# Tuning a minibinder against a Spirosoma tissue inhibitor of metalloproteinase

The target is a tissue inhibitor of metalloproteinase from Spirosoma, or possibly one domain of it.

Target sequence: MKFSYPTFAIAFLLSTTSIVTYACGCVRNPTWTLKDELNSSSLAVKGKVISVTDYIAPEFPWPQKLFRLVIKNKYKSPVNTPDTVSIITGQDGADCGYAFKIGKEYIVYATNWEQKDTIRKVIKESILDMFYTSICTLTKETNRKELVRLNRLTH

The site centres on an exposed strand, flanked by loops and a short helix. The 68-residue binder lays its third strand alongside that strand, pairing backbone to backbone.

Starting binder: RERERERGRYYVYIHIRKKGGGFFFFKKEVTVPRRDASLLLLLARLLARRINNNNDVDVAYSVRERRQ

Computed backbone of the complex, before any changes:
């Protein structure tokens, strides 16, 4: 019997990717609704991602990702939220980071970036425009059905 | 093999979001042999599942090695 080249390739790839030092999981409440997502969020917006930078918090040994998001529609936001905000998320999927693409529009559900998770409290004004999201929220590429639902729920 | 016995530093993150609003964030650093990192992930998942089963919450968990 002759083993095919696809079989060898798969075995080789598995043997070369055997070290995994991080992972993320989401345990969803089966009855979690969009209203529940809104209630658990401080920010719910449609916006366009315009840039990405690393964000360094001294309490983590690796940088997080900071995406700048130009808000197109606000469904929920704190008072005095500017039109462009910073969305902090994990470095990659293992940190539960959402893989935003620059130039694309998203529906973003986020919470305020907690002060206890950053030692850089000296920049208090930037904290008001900093939010956290992850792949375990309902954040997603924009779509019309969810925008209609958001509009209904927030009026 | 020797790398698997070396001790690694890991952060365990658990984010809990409640149906009625509010959240809780838990972070803990642990040091274990690298071969036990998958056990840490399993334990975090089991804890997250227990928390979810007993409450009206969503739970996110992650385990990540601290470099340097």
């Amino acid at each position: 019997m002759k083993f095919s080249y696809p079989t060898f390739a798969i075995a080789f790839l598995l043997s070369t990717t055997s070290i995994v030092t991080y992972a993320c999981g989401c345990v969803r409440n089966p009855t979690w609704t969009l209203k529940d997502e809104l209630n658990s969020s401080s920010l719910a917006v449609k916006g366009k991602v315009i840039s990405v930078t690393d964000y360094i918090a001294p309490e983590f040994p690796w940088p997080q990702k900071l995406f700048r998001l130009v808000i197109k529609n606000k469904y929920k936001s704190p008072v005095n939220t500017p039109d462009t905000v910073s969305i902090i998320t994990g470095q990659d999927g293992a940190d539960c980071g959402y893989a935003f693409k620059i130039g694309k529009e998203y529906i973003v559900y986020a919470t305020n970036w907690e002060q206890k998770d950053t030692i850089r409290k000296v920049i208090k004004e930037s904290i008001l425009d900093m939010f956290y999201t992850s792949i375990c929220t309902l954040t997603k590429e924009t779509n019309r059905k969810e925008l209609v639902r958001l509009n209904r729920l927030t009026h | 093999r020797e790398r698997e016995r070396e001790r690694g530093r890991y952060y365990v993150y658990i984010h809990i979001r409640k149906k009625g609003g509010g959240f809780f964030f838990f972070k803990k650093e642990v040091t274990v042999p690298r071969r036990d990192a998958s056990l840490l992930l399993l334990l975090a998942r089991l804890l997250a599942r227990r928390i979810n089963n007993n409450n009206d919450v969503d739970v996110a968990y992650s385990v990540r090695e601290r470099r340097q």

Every structure and binding verdict here comes from prediction, and none from experiment. Each round mutates the best binder so far, called the parent sequence, and is compared with it.

## Round 1: p.Asp58Asn

The binder's Asp58, on strand 3, forms a salt bridge with target Arg28 but lies near target Glu37. What happens when its charge is removed?

The result is a predicted gain, and this becomes the parent sequence. Asn58 still rests against target Arg28 and Trp32 and hydrogen-bonds to the Asn29 backbone. Relief from Glu37's repulsion probably outweighs the lost salt bridge.

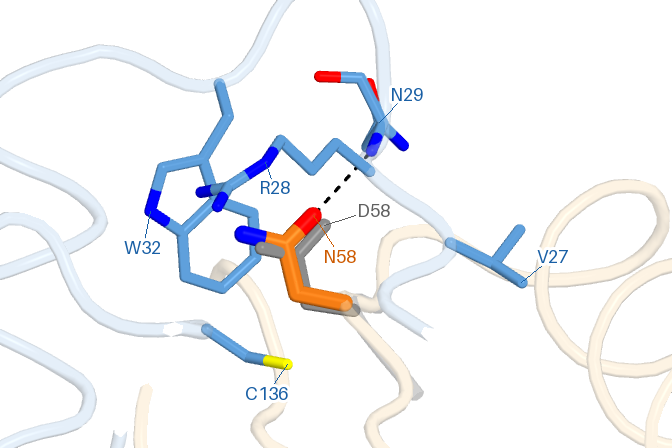
p.Asp58Asn near target Arg28, Asn29 and Trp32, with the old side chain gray, the new one orange and target residues blue. The close-ups each come from a single predicted structure, whose polar contacts are dashed; the text goes by what most predictions agree on, which may be fewer bonds.

## Round 2: p.Phe23His and p.Ala60Glu

Binder Phe23, on strand 2, touches target Thr111, while Ala60, on strand 3, touches target Cys136. How do two more polar residues fare?

The design is more likely to bind, by the model, and both mutations carry forward. His23 keeps the Thr111 contact. Glu60 adds packing against target Cys96 and Tyr132 and hydrogen-bonds to Tyr132 and Ser134. Those bonds are a plausible cause, though the two mutations cannot be credited separately.

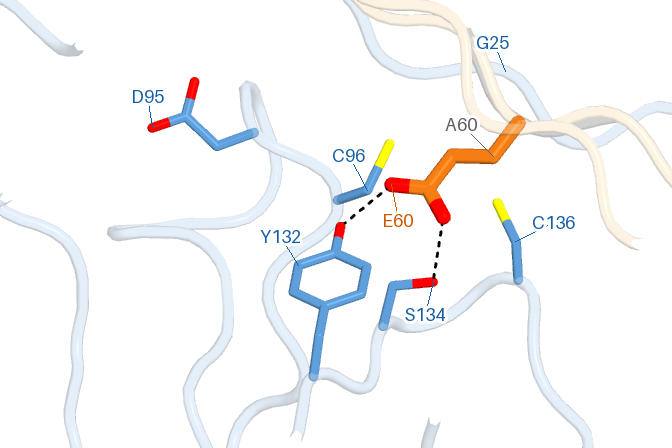
p.Ala60Glu near target Cys96, Tyr132, Ser134 and Cys136.

## Round 3: p.Arg17Glu

From strand 1, binder Arg17 salt-bridges to target Glu37, hydrogen-bonds to Ser40 and the Cys136 backbone, and lies against Trp32 and Thr137. What does reversing its charge do?

It brings a predicted loss. Glu17 makes none of those contacts and puts negative charge near target Glu37, likely turning attraction into repulsion.

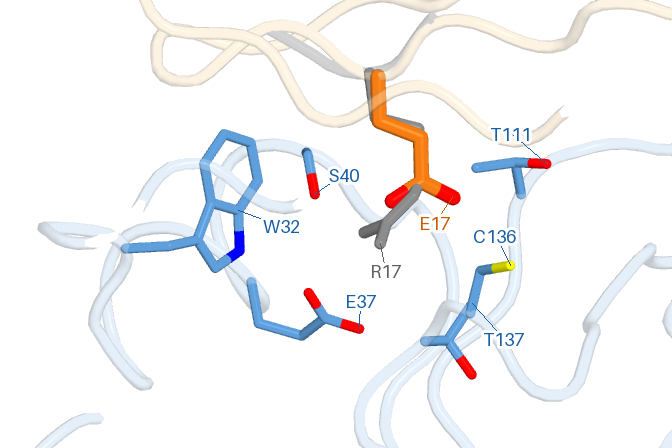
p.Arg17Glu near target Trp32, Glu37, Ser40 and Cys136.

## Round 4: p.Lys27Arg and p.Asn58His

Binder Lys27, on strand 2, touches target Glu59, and Asn58 bonds to the target's Asn29 backbone. What comes of enlarging both?

By the model, this variant is less likely to bind. Binder Arg27 adds contact with target Phe60, while His58 trades the Asn29 bond for one to the Cys136 backbone. That trade may be unfavorable, but either mutation could be responsible.

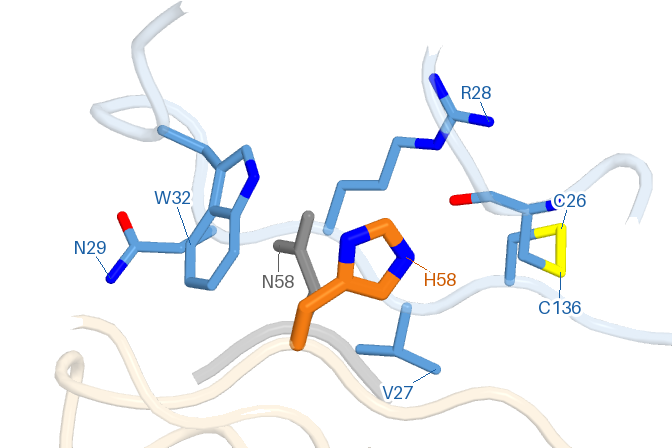
p.Asn58His near target Arg28, Asn29, Trp32 and Cys136.

## Round 5: p.Ser62Ile and p.Arg64Trp

On binder strand 3, Ser62 hydrogen-bonds to the target's Ala94 backbone. Arg64 bonds to target Gln91 and salt-bridges to Asp92 and Asp95. How do hydrophobic replacements compare?

Predicted binding is about level, so the parent sequence stays. Ile62 meets target Asp95 and Cys96, and Trp64 lies against target Tyr22, Pro61 and Trp62. New packing may offset the lost polar bonds.

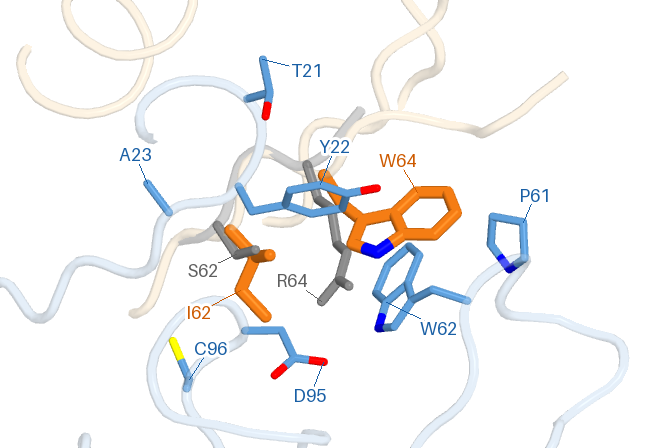
p.Ser62Ile and p.Arg64Trp near target Tyr22, Pro61, Trp62, Asp95 and Cys96.

## Round 6: p.Asn52Ser

Asn52, in the binder's helix, touches target Val27 and hydrogen-bonds to its backbone. Does shortening it matter?

The model sees little difference. Ser52 keeps the touch but loses the bond, which apparently contributes little.

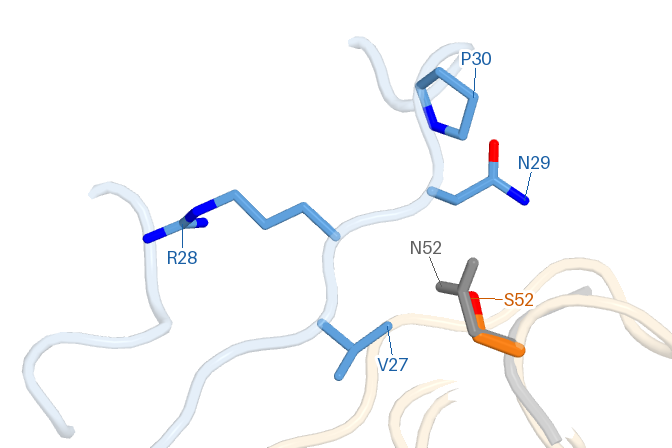
p.Asn52Ser near target Val27.

## Round 7: p.Asp56Gly

Asp56, in a binder loop, only grazes target Asn29 and Trp32. What follows from removing its side chain?

There is no clear predicted gain or loss. Gly56 is just as peripheral, suggesting there is little interaction to lose.

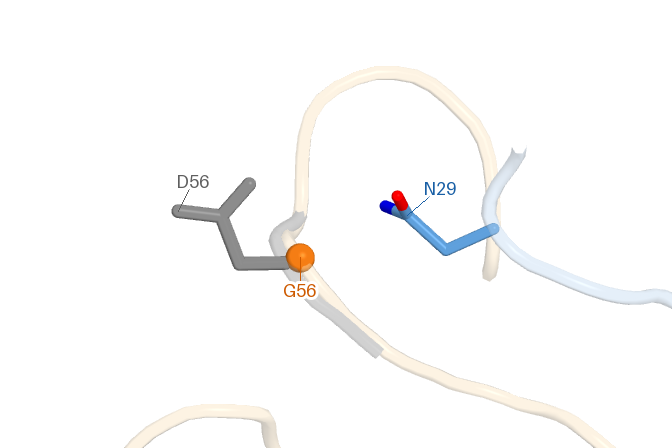
p.Asp56Gly near target Asn29.

## Round 8: p.Phe24Leu

Binder Phe24, on strand 2, has no consistent contact with the target. What does leucine change?

The design is about as likely to bind, by the model. Leu24 makes no lasting contact either, and may serve similarly as a hydrophobic residue in the fold.

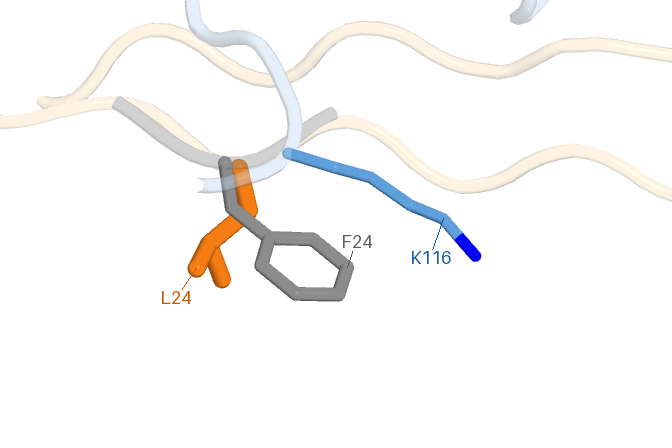
p.Phe24Leu with target Lys116.

## Round 9: p.Tyr10Asp

Binder Tyr10, on strand 1, also lacks a consistent target contact. What does aspartate do here?

It causes a large predicted loss. Asp10 makes no lasting contact either, so direct interactions do not explain this. Elsewhere, binder Arg17 leaves target Trp32 and binder Asn52 loses its backbone bond. Aspartate is a poor strand former and may unsettle the binder's sheet.

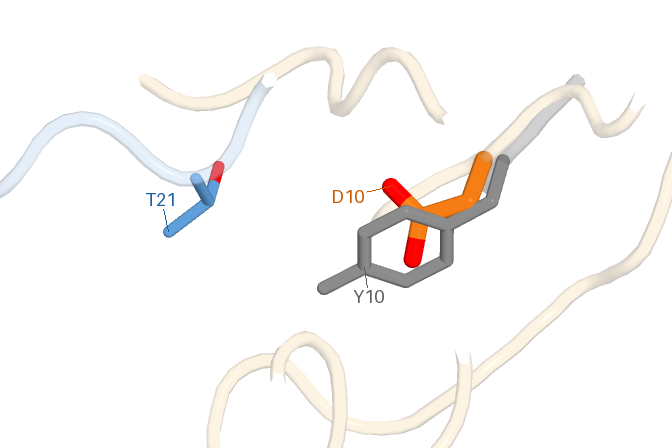
p.Tyr10Asp with target Thr21.

## Round 10: p.Phe25Pro

Binder Phe25, on strand 2, rests against target Phe60 and Gln115. How does proline fare in its place?

Predicted binding hardly moves, although proline often disrupts strands. Pro25 touches target Glu114 instead, so the ring's contacts seem dispensable.

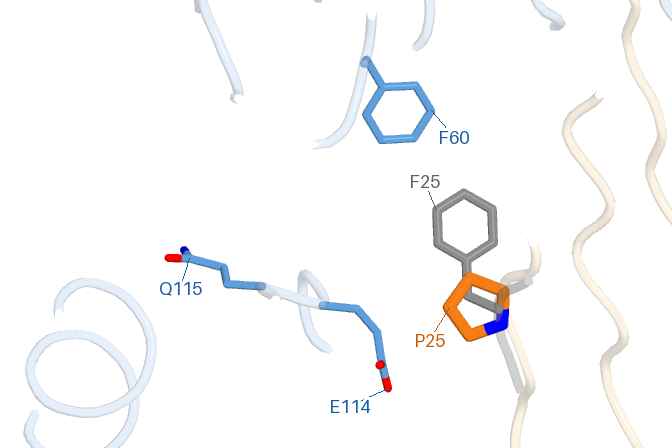
p.Phe25Pro near target Phe60, Glu114 and Gln115.

## Round 11: p.Glu60Phe

Binder Glu60 hydrogen-bonds to target Tyr132 and Ser134 and packs beside Cys96 and Cys136. What if an aromatic ring takes that space?

The variant is less likely to bind, by the model. The new phenylalanine touches all four target residues but cannot make the side-chain hydrogen bonds. This spot appears to reward polar pairing over bulk.

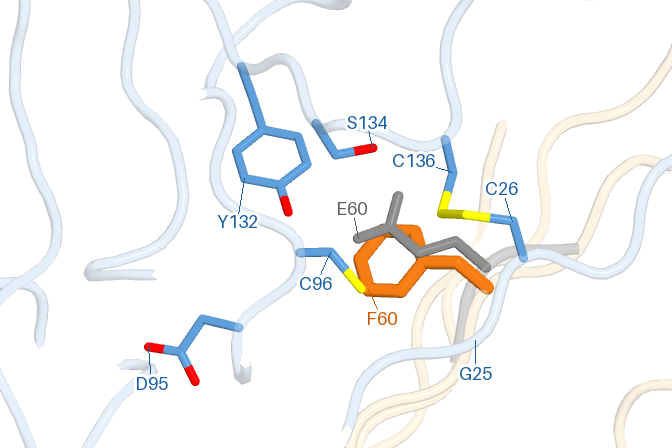
p.Glu60Phe near target Cys96, Tyr132, Ser134 and Cys136.

## Round 12: p.Tyr13Leu

On strand 1, binder Tyr13 only brushes target Phe60. What does a smaller, aliphatic residue do?

This is a predicted gain, giving a new parent sequence. Leu13 settles against target Trp62, and binder Phe25 shifts onto target Trp113 and Tyr132. Leucine probably fits this aromatic surface more snugly, even though binder Ser62 loses its bond to target Ala94.

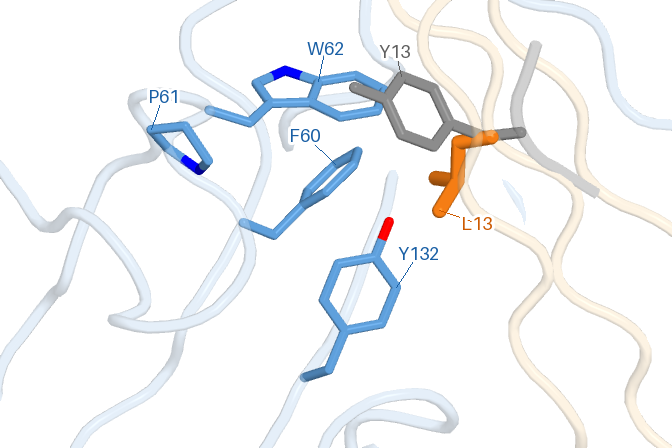
p.Tyr13Leu near target Phe60, Pro61, Trp62 and Tyr132.

## Round 13: p.Phe25Trp

Binder Phe25 now lies against target Trp113 and Tyr132. Does a larger ring make a difference?

The prediction is essentially unchanged. Trp25 keeps target Tyr132 and exchanges Trp113 for Phe60, apparently an even trade.

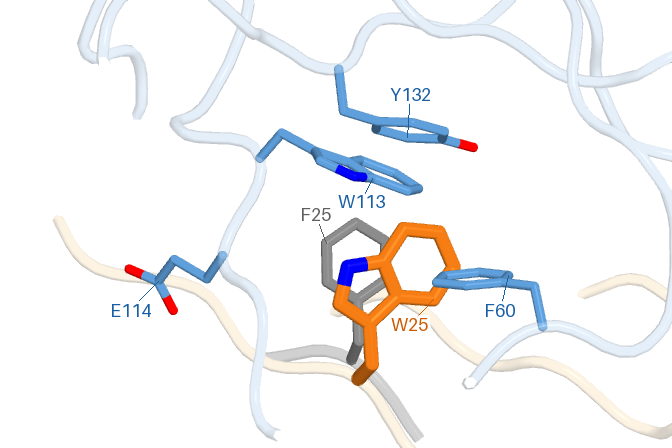
p.Phe25Trp near target Phe60, Trp113 and Tyr132.

## Round 14: p.Asn52Ser

Binder Asn52 still touches target Val27 and bonds to its backbone. How does serine fare in the current parent sequence?

Again the model finds no real change. Ser52 now scarcely reaches Val27, further suggesting that this contact is optional.

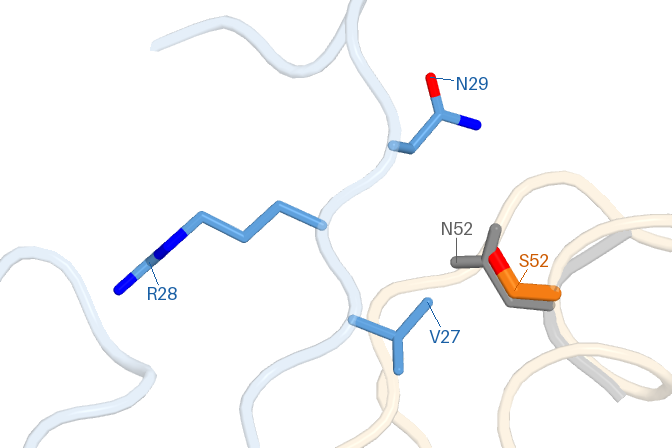
p.Asn52Ser near target Val27, Arg28 and Asn29.

## Round 15: p.Tyr11Ala

Binder Tyr11, on strand 1, packs against target Phe60 and Trp62 and hydrogen-bonds to the Pro61 backbone. What happens without its ring?

Binding is about equally likely, by the model. Ala11 retains only the Trp62 contact. Binder Arg66 also reaches that tryptophan now, perhaps compensating.

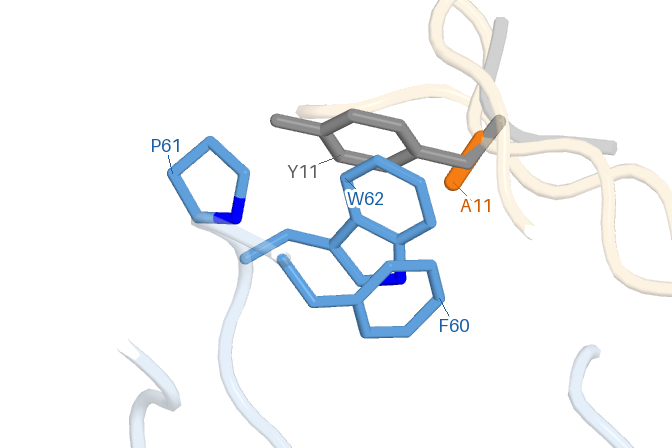
p.Tyr11Ala near target Phe60, Pro61 and Trp62.

## Round 16: p.Phe25Trp and p.Asp56Gly

Binder Phe25 contacts target Trp113 and Tyr132, while Asp56 skims target Asn29 and Trp32. What do these mutations do together?

The pair is neutral in the prediction. Trp25 keeps only Tyr132, and Gly56 stays peripheral. Binder Lys19 gains a salt bridge to target Asp36, but binder Arg17 nears the like-charged target Arg28, and these effects may cancel.

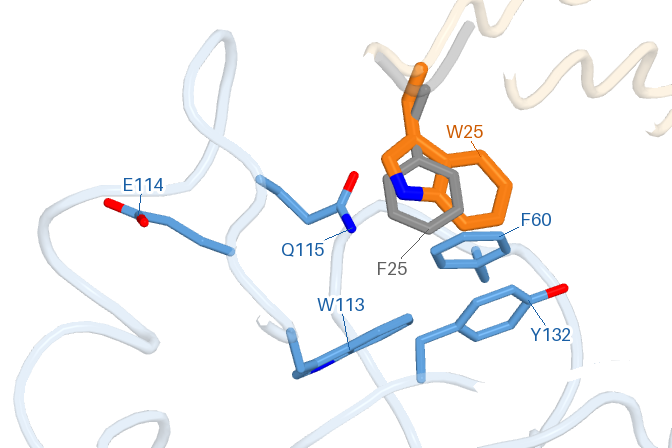
p.Phe25Trp near target Trp113 and Tyr132.

## Round 17: p.Gly21Tyr

Binder Gly21, on strand 2 just past the loop carrying Lys19, has only slight contact with target Asn39 and Ser40. What does adding a ring do?

The design is much less likely to bind, by the model. Tyr21 reaches target Asn112, but binder Arg17 and Lys19 both lose target Trp32, and Lys19 loses its bond to Thr31. The turn may need glycine's flexibility or small size to position these residues.

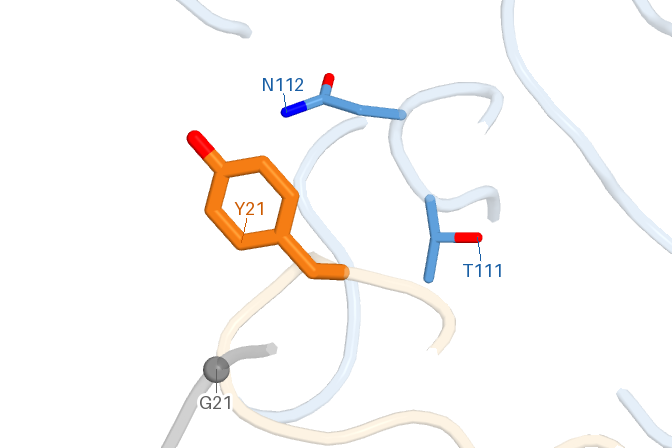
p.Gly21Tyr near target Thr111 and Asn112, with the old binder laid onto the new pose.

## Round 18: p.Lys19Ile

From its loop, binder Lys19 hydrogen-bonds to target Thr31 and lies against Trp32 and Asp36. How does a branched hydrophobic residue compare?

A predicted loss follows. Ile19 still touches Trp32 and Asp36 but loses Thr31. Lysine probably suits this spot because it adds a hydrogen bond and a positive charge near acidic Asp36.

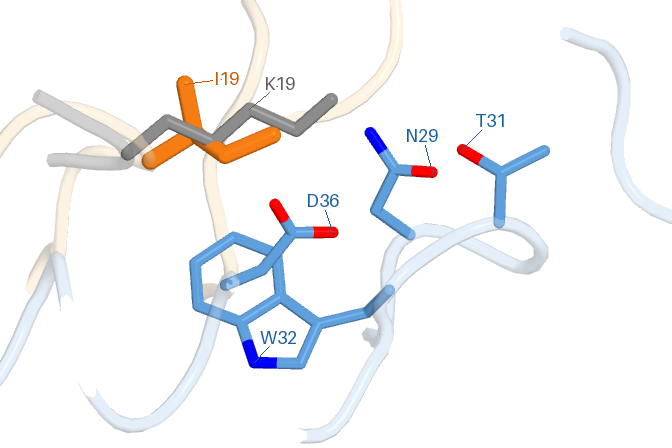
p.Lys19Ile near target Thr31, Trp32 and Asp36.

## The resulting binder

The best design comes from round 12 and carries p.Tyr13Leu, p.Phe23His, p.Asp58Asn and p.Ala60Glu. It shows a large predicted gain over the start, with a confidently modelled interface.

Final binder: RERERERGRYYVLIHIRKKGGGHFFFKKEVTVPRRDASLLLLLARLLARRINNNNDVNVEYSVRERRQ

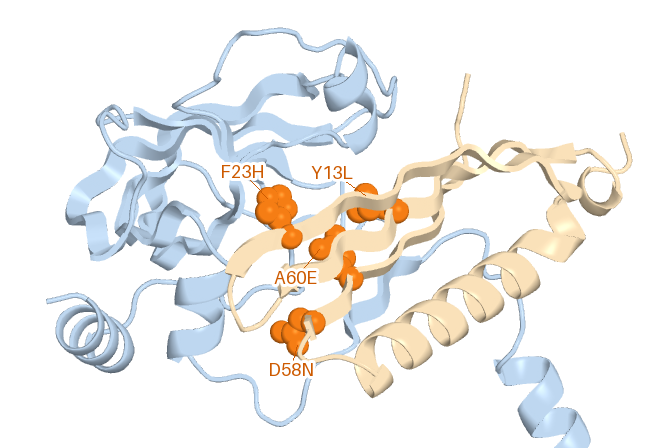
The final complex, with the target pale blue, the binder pale orange and side chains that differ from the start as orange spheres.

## What this target wants

The modelled interface rests on backbone pairing of binder Val59, Tyr61 and Val63 with target Val27, Gly25 and Ala23. Around it, the predictions favor long, positive side chains at binder positions 17 and 19, facing target Trp32, Asp36 and Glu37. They also favor a neutral amide at binder position 58, a hydrogen-bonding glutamate at 60 to meet target Tyr132 and Ser134, and leucine at 13 against target Trp62.

Binder positions 11, 24, 25, 52 and 56 tolerate the replacements tried, as do 62 and 64 when changed together. The predictions argue against negative charge near target Glu37, and against trading the polar bonds of binder positions 19 and 60 for hydrophobic bulk. They also favor keeping binder Tyr10 and Gly21, where the largest predicted losses arise despite little direct contact with the target.